Researcher: The target is a DUF1987 domain-containing protein from Crocinitomicaceae.

Target sequence: MENLVIKGSDKTPHFNMQPNGNISFGGVSMPEDAADFYFRIIDWISDYYRNPSTKTDITVSFKYLNSSSSSMIFKIFHCLNNLHITGKTRVKCYWYYEKSDEMMKNYIERVMTYAEDIDFKVYPTDNILDAQAS

Starting minibinder sequence: MDPEELKLEDIKEQVEKAKEEDDLEERVDLIAPVLDALMFRTKNSEGELSKKAIEMANIIYDKLPEGFSDEDVEKLIEKAEEIIELLQ

Folding the sequences together gives this model.
């Protein structure tokens, strides 16, 4: 299967989805039709699920999520949690958020509760762009 | 329509339309852009405005797996109106 690379904009997030298990995404998410935008990501994960890498490392760095995007990210983590439960791969998630962003902090807590089997590392940061550099 | 392009007047009008609509799917469609516009406008706010915006966001986040019921939409309309009042 191929890499899925989506270049971000001021209104849509970036994605880098690699079959070797290195996955990163973030930025600003307020697409007009979130289901249409996120379908490619969910489809890629469905294909990855069939023959995943033994380790799956996910780096998340959202600056803003609208409500429809928040719903789609929930679905993505539901899929990733199910993937982890299969034992085919070990899913770890490194989630960076701006220190002052209480809405994002509260959202992350809900995701962690919903995808309870994933190993989450959550990092409040002063500069979300530094999280991308790694 | 982009949340950052909605004027407060348009947000208020959309809330009134959502209050008048009986069909749940249509009510959600009407209120969702309002919620997004208010979340975006209040992201960097402080004080009571920030507190109300966070309360509204938590209602949204608690319902993401199941979606909104009529009762959920009523609560969200109430929170939206409180935030609109503070923005005026």
């Amino acid at each position: 299967m191929e890499n899925l690379v989506i270049k971000g904009s001021d209104k849509t997030p970036h994605f880098n989805m690699q079959p070797n298990g290195n996955i990163s995404f973030g930025g600003v998410s307020m697409p007009e039709d979130a289901a249409d935008f996120y379908f490619r990501i969910i489809d890629w994960i469905s294909d990855y699920y069939r023959n995943p890498s033994t380790k799956t490392d996910i780096t998340v760095s959202f600056k803003y999520l609208n409500s429809s995007s928040s719903s789609m990210i929930f679905k993505i983590f539901h899929c990733l949690n199910n993937l982890h439960i299969t034992g085919k791969t070990r899913v770890k998630c490194y989630w960076y958020y701006e220190k002052s962003d209480e809405m994002m902090k509260n959202y992350i807590e809900r995701v962690m509760t919903y995808a309870e089997d994933i190993d989450f590392k959550v990092y409040p940061t002063d500069n979300i762009l530094d999280a991308q550099a790694s | 329509m982009d949340p950052e392009e909605l004027k407060l007047e348009d947000i208020k009008e959309q809330v009134e339309k959502a209050k008048e609509e009986d069909d749940l799917e249509e009510r959600v469609d009407l209120i969702a852009p309002v919620l997004d516009a208010l979340m975006f406008r209040t992201k960097n706010s402080e004080g009571e405005l920030s507190k109300k915006a966070i309360e509204m966001a938590n209602i949204i986040y608690d319902k993401l797996p199941e979606g909104f019921s009529d009762e959920d939409v009523e609560k969200l309309i109430e929170k939206a109106e409180e935030i609109i009042e503070l923005l005026q």

All structures and binding outcomes here are computational predictions, and none has been measured.

What does N58->Y do in the binder's third helix?

Modeller: Predicted binding is greatly reduced. N58 hydrogen-bonds to target N106 and rests against both N106 and R110. Tyrosine still touches N106 but loses the bond and the R110 contact, suggesting that a compact amide fits here better than a bulky ring.

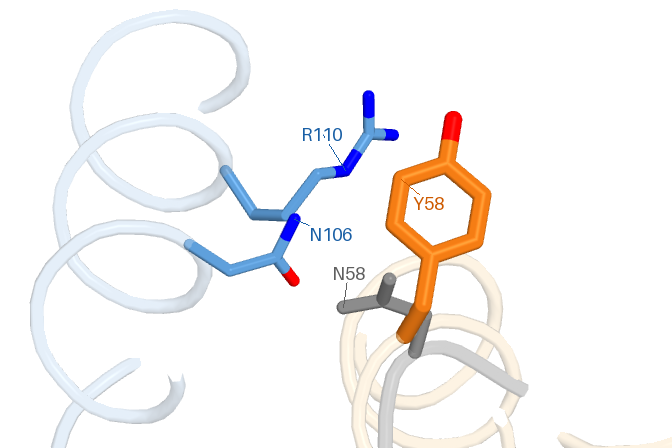
N58->Y beside target N106 and R110, with the old side chain gray, the new one orange and target residues blue. In every panel, a dashed line is a polar contact in that particular model; the text counts only contacts that most of the models share.

Researcher: What about F40->Y in helix 2?

Modeller: Predicted binding is essentially unchanged. Either ring lies against target M30 and Y64, and the added hydroxyl finds no evident partner. The starting design remains the parent.

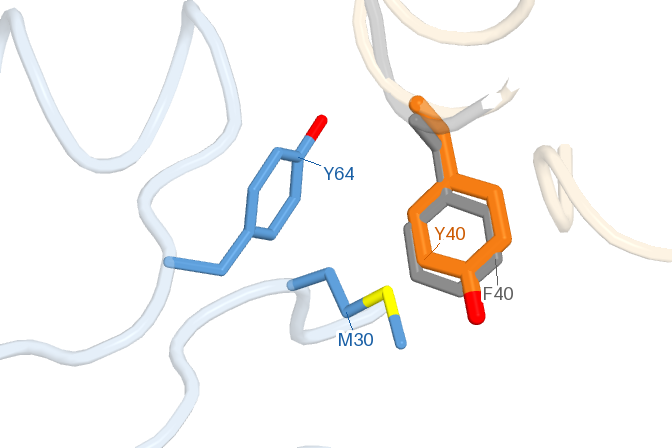
F40->Y with target M30 and Y64.

Researcher: And M39->E, one residue earlier?

Modeller: That sharply reduces predicted binding. Methionine only grazes target Y64, L65 and M103, whereas glutamate contacts M103 and hydrogen-bonds to the backbone and side chain of target S67. Binder P3 and L64, however, lose touch with target M30 and S70, respectively. Burying a charge near the binder's own D36 may cost more than the new bonds repay.

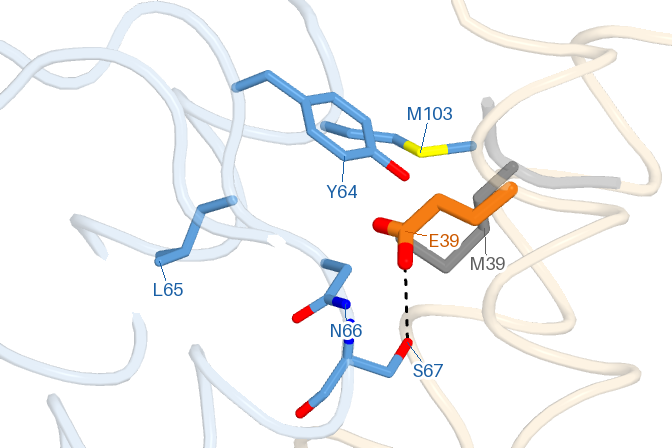
M39->E among target Y64, L65, N66, S67 and M103.

Researcher: How does N58->L fare?

Modeller: Predicted binding is reduced. Leucine is close to asparagine in size and still touches target N106, but cannot hydrogen-bond to it. Its R110 contact goes too, as does binder D62's salt bridge to that arginine. New bonds from the binder's backbone to R110 apparently do not compensate. Both replacements point to the value of the amide.

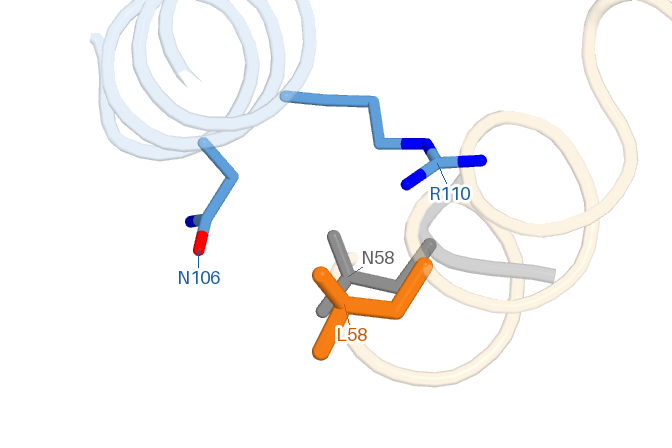
N58->L next to target N106 and R110.

Researcher: What happens with D36->Y in helix 2?

Modeller: There is a large reduction in predicted binding. D36 sits against target N66 and hydrogen-bonds to the backbone and side chain of S67, while its own backbone bonds to target Y64. The variant cannot be placed reliably on the target, so its contacts are unknown. The ring may be too large for this polar site.

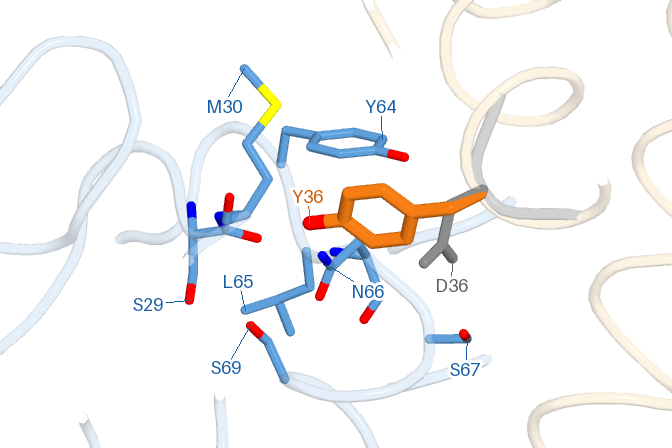
D36->Y laid onto the parent's pose, near target M30, Y64, N66 and S67.

Researcher: And L64->Q in the binder's third helix?

Modeller: Predicted binding stays about level. Glutamine preserves leucine's contacts with target S70, S71 and F74, and adds hydrogen bonds to S70 and the S67 backbone. Those bonds may only repay the cost of taking the amide out of water. The parent keeps leucine.

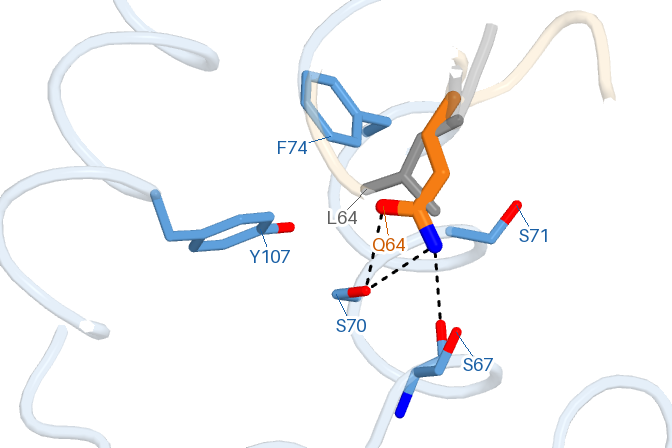
L64->Q with target S67, S70, S71, F74 and Y107.

Researcher: What does D2->S do in the N-terminal loop?

Modeller: It improves predicted binding, and this variant becomes the parent. D2 forms a salt bridge with target K11, while serine merely brushes K11 and E32. Its neighbours take over: binder E5 pairs with K11, and E4 replaces P3 against target M30 and hydrogen-bonds to target N66. The gain plausibly comes from this rearranged loop more than from serine's own contacts.

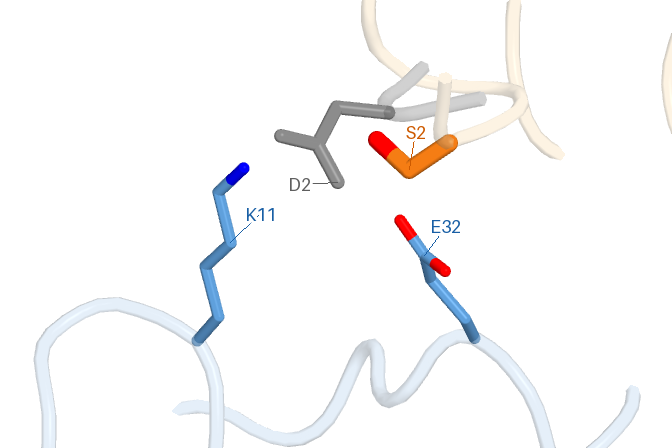
D2->S near target K11 and E32.

Researcher: With S2 in place, what comes of F40->Y?

Modeller: Again, predicted binding hardly moves. Both rings meet target M30 and Y64. A hydrogen bond from the F40 backbone to target Y64 is absent in the variant, at no apparent cost. F40 stays.

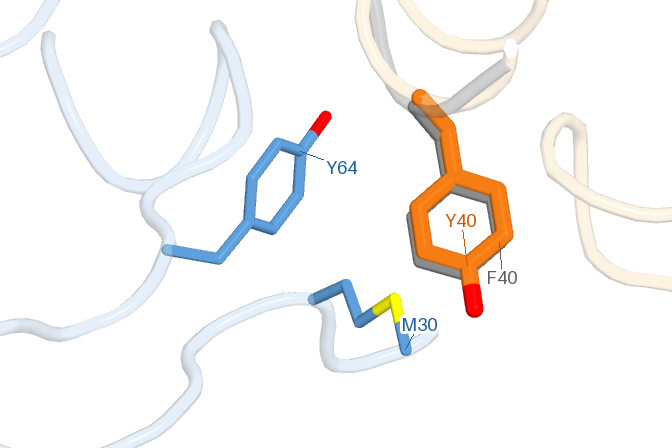
F40->Y alongside target M30 and Y64.

Researcher: What about L64->Y in the binder?

Modeller: Predicted binding is reduced. Leucine lies against target S70, S71 and F74, but tyrosine sits by S67 and S68, with its backbone bonded to S71. Binder Y61 picks up S70 and F74, while P65 loses F74 and A57 loses target M103. The larger ring seems to shift helix 3 into a less favorable position.

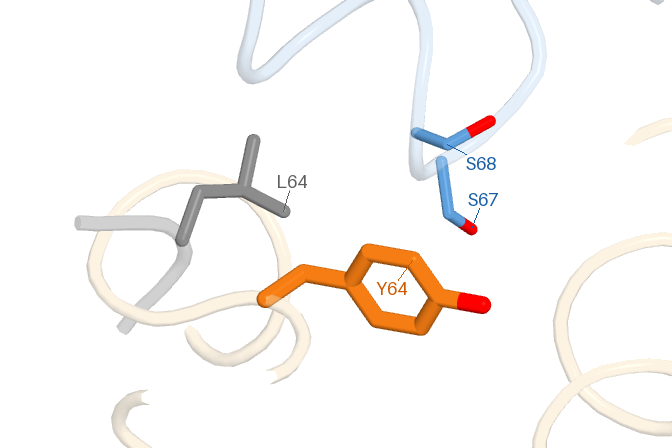
L64->Y by target S67 and S68, with the parent laid onto the variant's pose.

Researcher: And K43->R, at the end of helix 2?

Modeller: This leaves predicted binding about the same. Both long, positive side chains lean on target Y64, so they appear interchangeable in this parent. Binder M39 gains a contact with target S67, but the change is not carried forward.

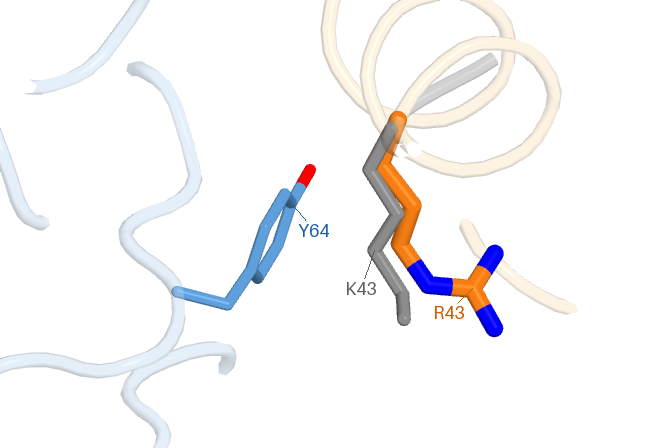
K43->R beside target Y64.

Researcher: How does D36->T turn out?

Modeller: Predicted binding is strongly reduced. Threonine only skims target Y64, N66 and S67, and the hydrogen bonds to S67 are gone. S67 lies at the start of a target helix, where an exposed backbone NH suits a carboxylate. A short, neutral hydroxyl probably cannot fill that role.

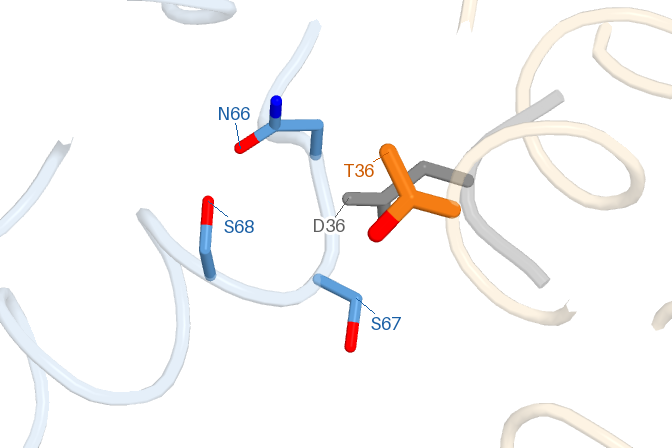
D36->T with target N66, S67 and S68.

Researcher: What about D36->K?

Modeller: It too greatly reduces predicted binding. No dependable arrangement of the complex emerges, so lysine's contacts cannot be described. Its long side chain ends in a positive hydrogen-bond donor, presumably a poor substitute for the acceptor that aspartate offers target S67.

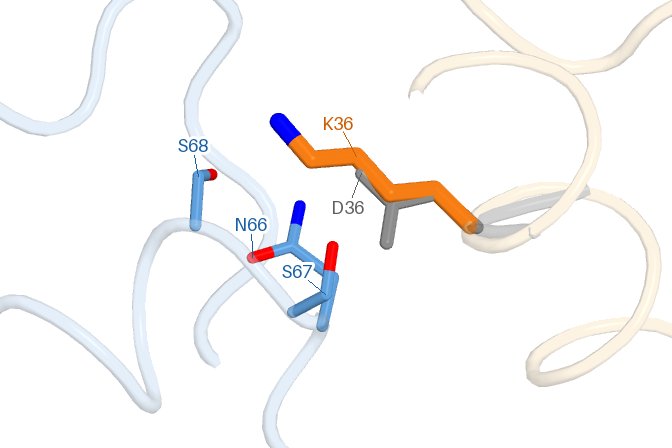
D36->K laid onto the parent's pose, by target N66, S67 and S68.

Researcher: And D36->Y, now on the parent carrying S2?

Modeller: Predicted binding is severely reduced, as before, and the binder's placement is again uncertain. With a small polar residue, a positive one and an aromatic one all faring badly, aspartate's fit against target N66 and S67 looks like an anchor of the interface.

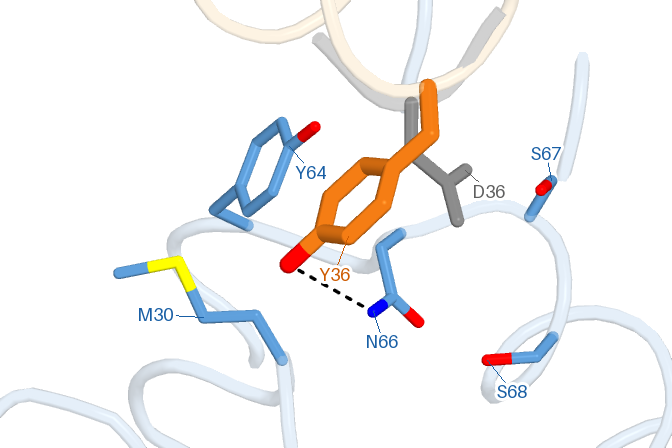
D36->Y with target M30, Y64, N66, S67 and S68.

Researcher: What does N44->Y do in the loop after helix 2?

Modeller: Predicted binding is improved. Asparagine has no consistent partner on the target, whereas tyrosine hydrogen-bonds to target E98, probably thanks to its longer reach. Binder Y61 also gains a contact with target M103, and K43 leaves target Y64. The parent now carries D2->S/N44->Y.

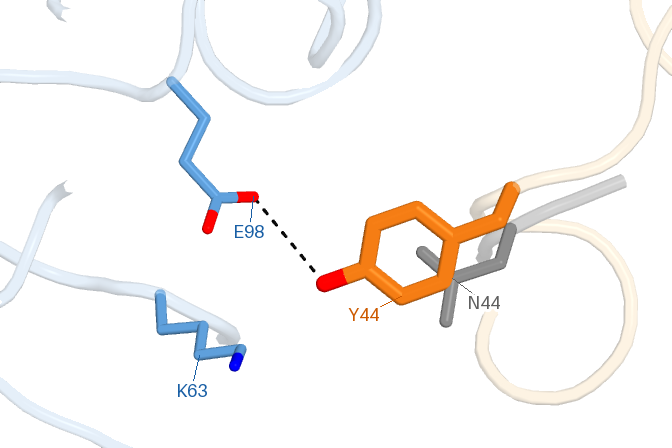
N44->Y near target K63 and E98.

Researcher: What about K43->H next door?

Modeller: That change reduces predicted binding. In this parent, K43 hydrogen-bonds to the backbone of target K63 and forms a salt bridge with target D101. Histidine touches target Y64 and hydrogen-bonds to D101, but lacks the salt bridge and the K63 bond. Being shorter and mostly neutral, it likely suits this acidic patch less well.

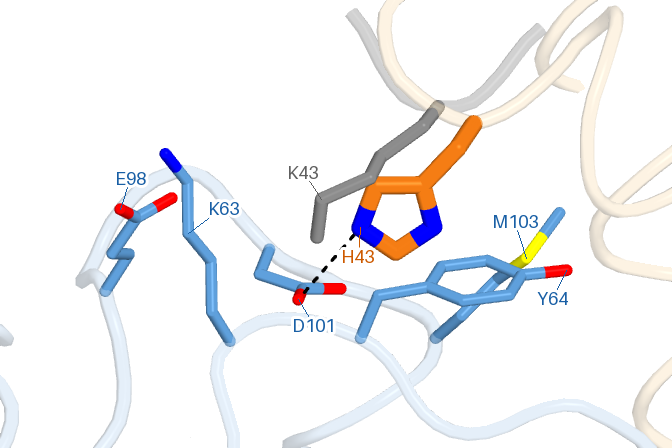
K43->H among target K63, Y64, E98, D101 and M103.

Researcher: How does Y61->K fare in helix 3?

Modeller: Predicted binding is reduced by a wide margin. Y61 lies against target M103, Y107 and R110. Lysine reaches N106, Y107 and R110 but gives up M103. Although the binder's backbone gains bonds to R110, D62 loses its salt bridge there and N58 sits less snugly. The ring's broad surface is probably missed, and a positive charge beside R110 may add to the cost.

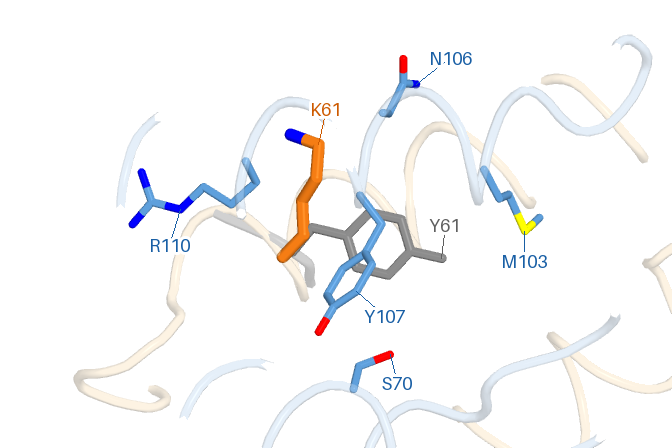
Y61->K with target S70, M103, N106, Y107 and R110.

Researcher: And L64->N in the binder?

Modeller: A steep reduction in predicted binding follows. Asparagine hydrogen-bonds to target S70 and S71 and still touches F74, but loses leucine's close packing with S70, while binder Y61 loses target M103. Since glutamine is tolerated in the starting design, polarity alone is an unlikely cause. Asparagine may offer too little nonpolar surface or reach, though the contacts do not fully explain so large a drop.

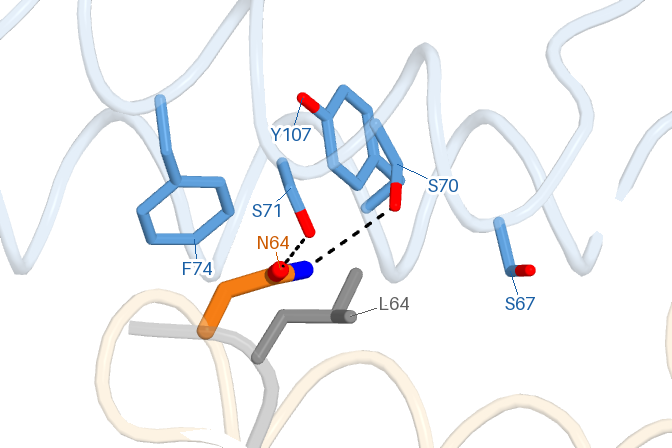
L64->N beside target S67, S70, S71, F74 and Y107.

Researcher: What happens with A57->G in the same helix?

Modeller: Predicted binding is reduced. Alanine's methyl group touches target M103, and glycine makes no lasting contact. Binder K43 gains a salt bridge to target E98 and N58 a hydrogen bond to target R110, though N58 packs less closely with N106. The missing methyl and glycine's tendency to loosen helices may both contribute.

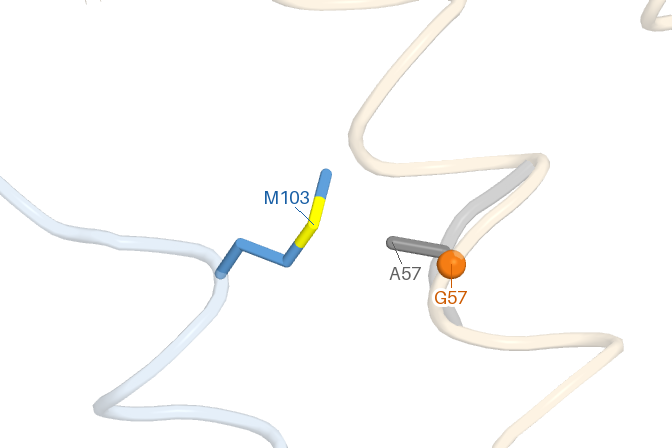
A57->G next to target M103.

Researcher: Which design comes out best overall?

Modeller: The one carrying D2->S/N44->Y. Its predicted binding is improved over the starting design, and its interface is modelled with confidence.

Final sequence: MSPEELKLEDIKEQVEKAKEEDDLEERVDLIAPVLDALMFRTKYSEGELSKKAIEMANIIYDKLPEGFSDEDVEKLIEKAEEIIELLQ

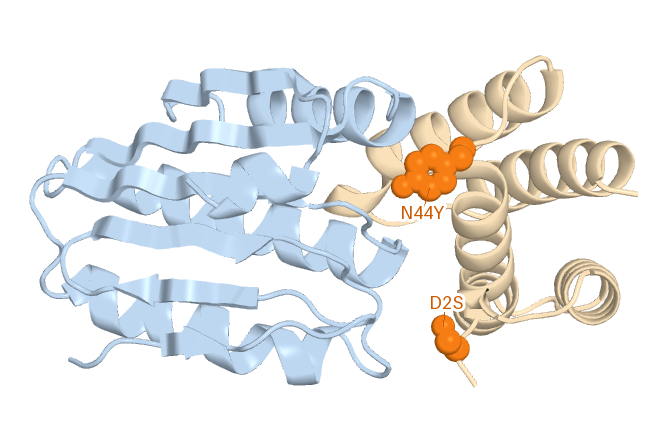
The final complex, with the target pale blue, the binder pale orange and the side chains from D2->S/N44->Y as orange spheres.

Researcher: What does this target want from a binder?

Modeller: The predictions favor aspartate at binder position 36, bonded to target S67. Along helix 3, they favor A57 against target M103, the N58 amide at N106, and the Y61 ring across M103, Y107 and R110, with D62 paired to that arginine. Binder position 64, facing target S70, S71 and F74, accepts leucine or glutamine, but fares worse with tyrosine and much worse with asparagine.

Near target D101 and E98, the predictions favor a long positive side chain at binder position 43 and tyrosine at 44. Position 40 takes phenylalanine or tyrosine against target Y64. Serine is preferred to aspartate at position 2, apparently letting binder E4 and E5 engage target M30 and K11.

They argue against replacing D36, putting glutamate at 39, histidine at 43, glycine at 57 or lysine at 61, and trading the N58 amide for leucine or tyrosine. Extra hydrogen bonds alone are no guide: at binder positions 39 and 64, they come with unchanged or greatly reduced predicted binding.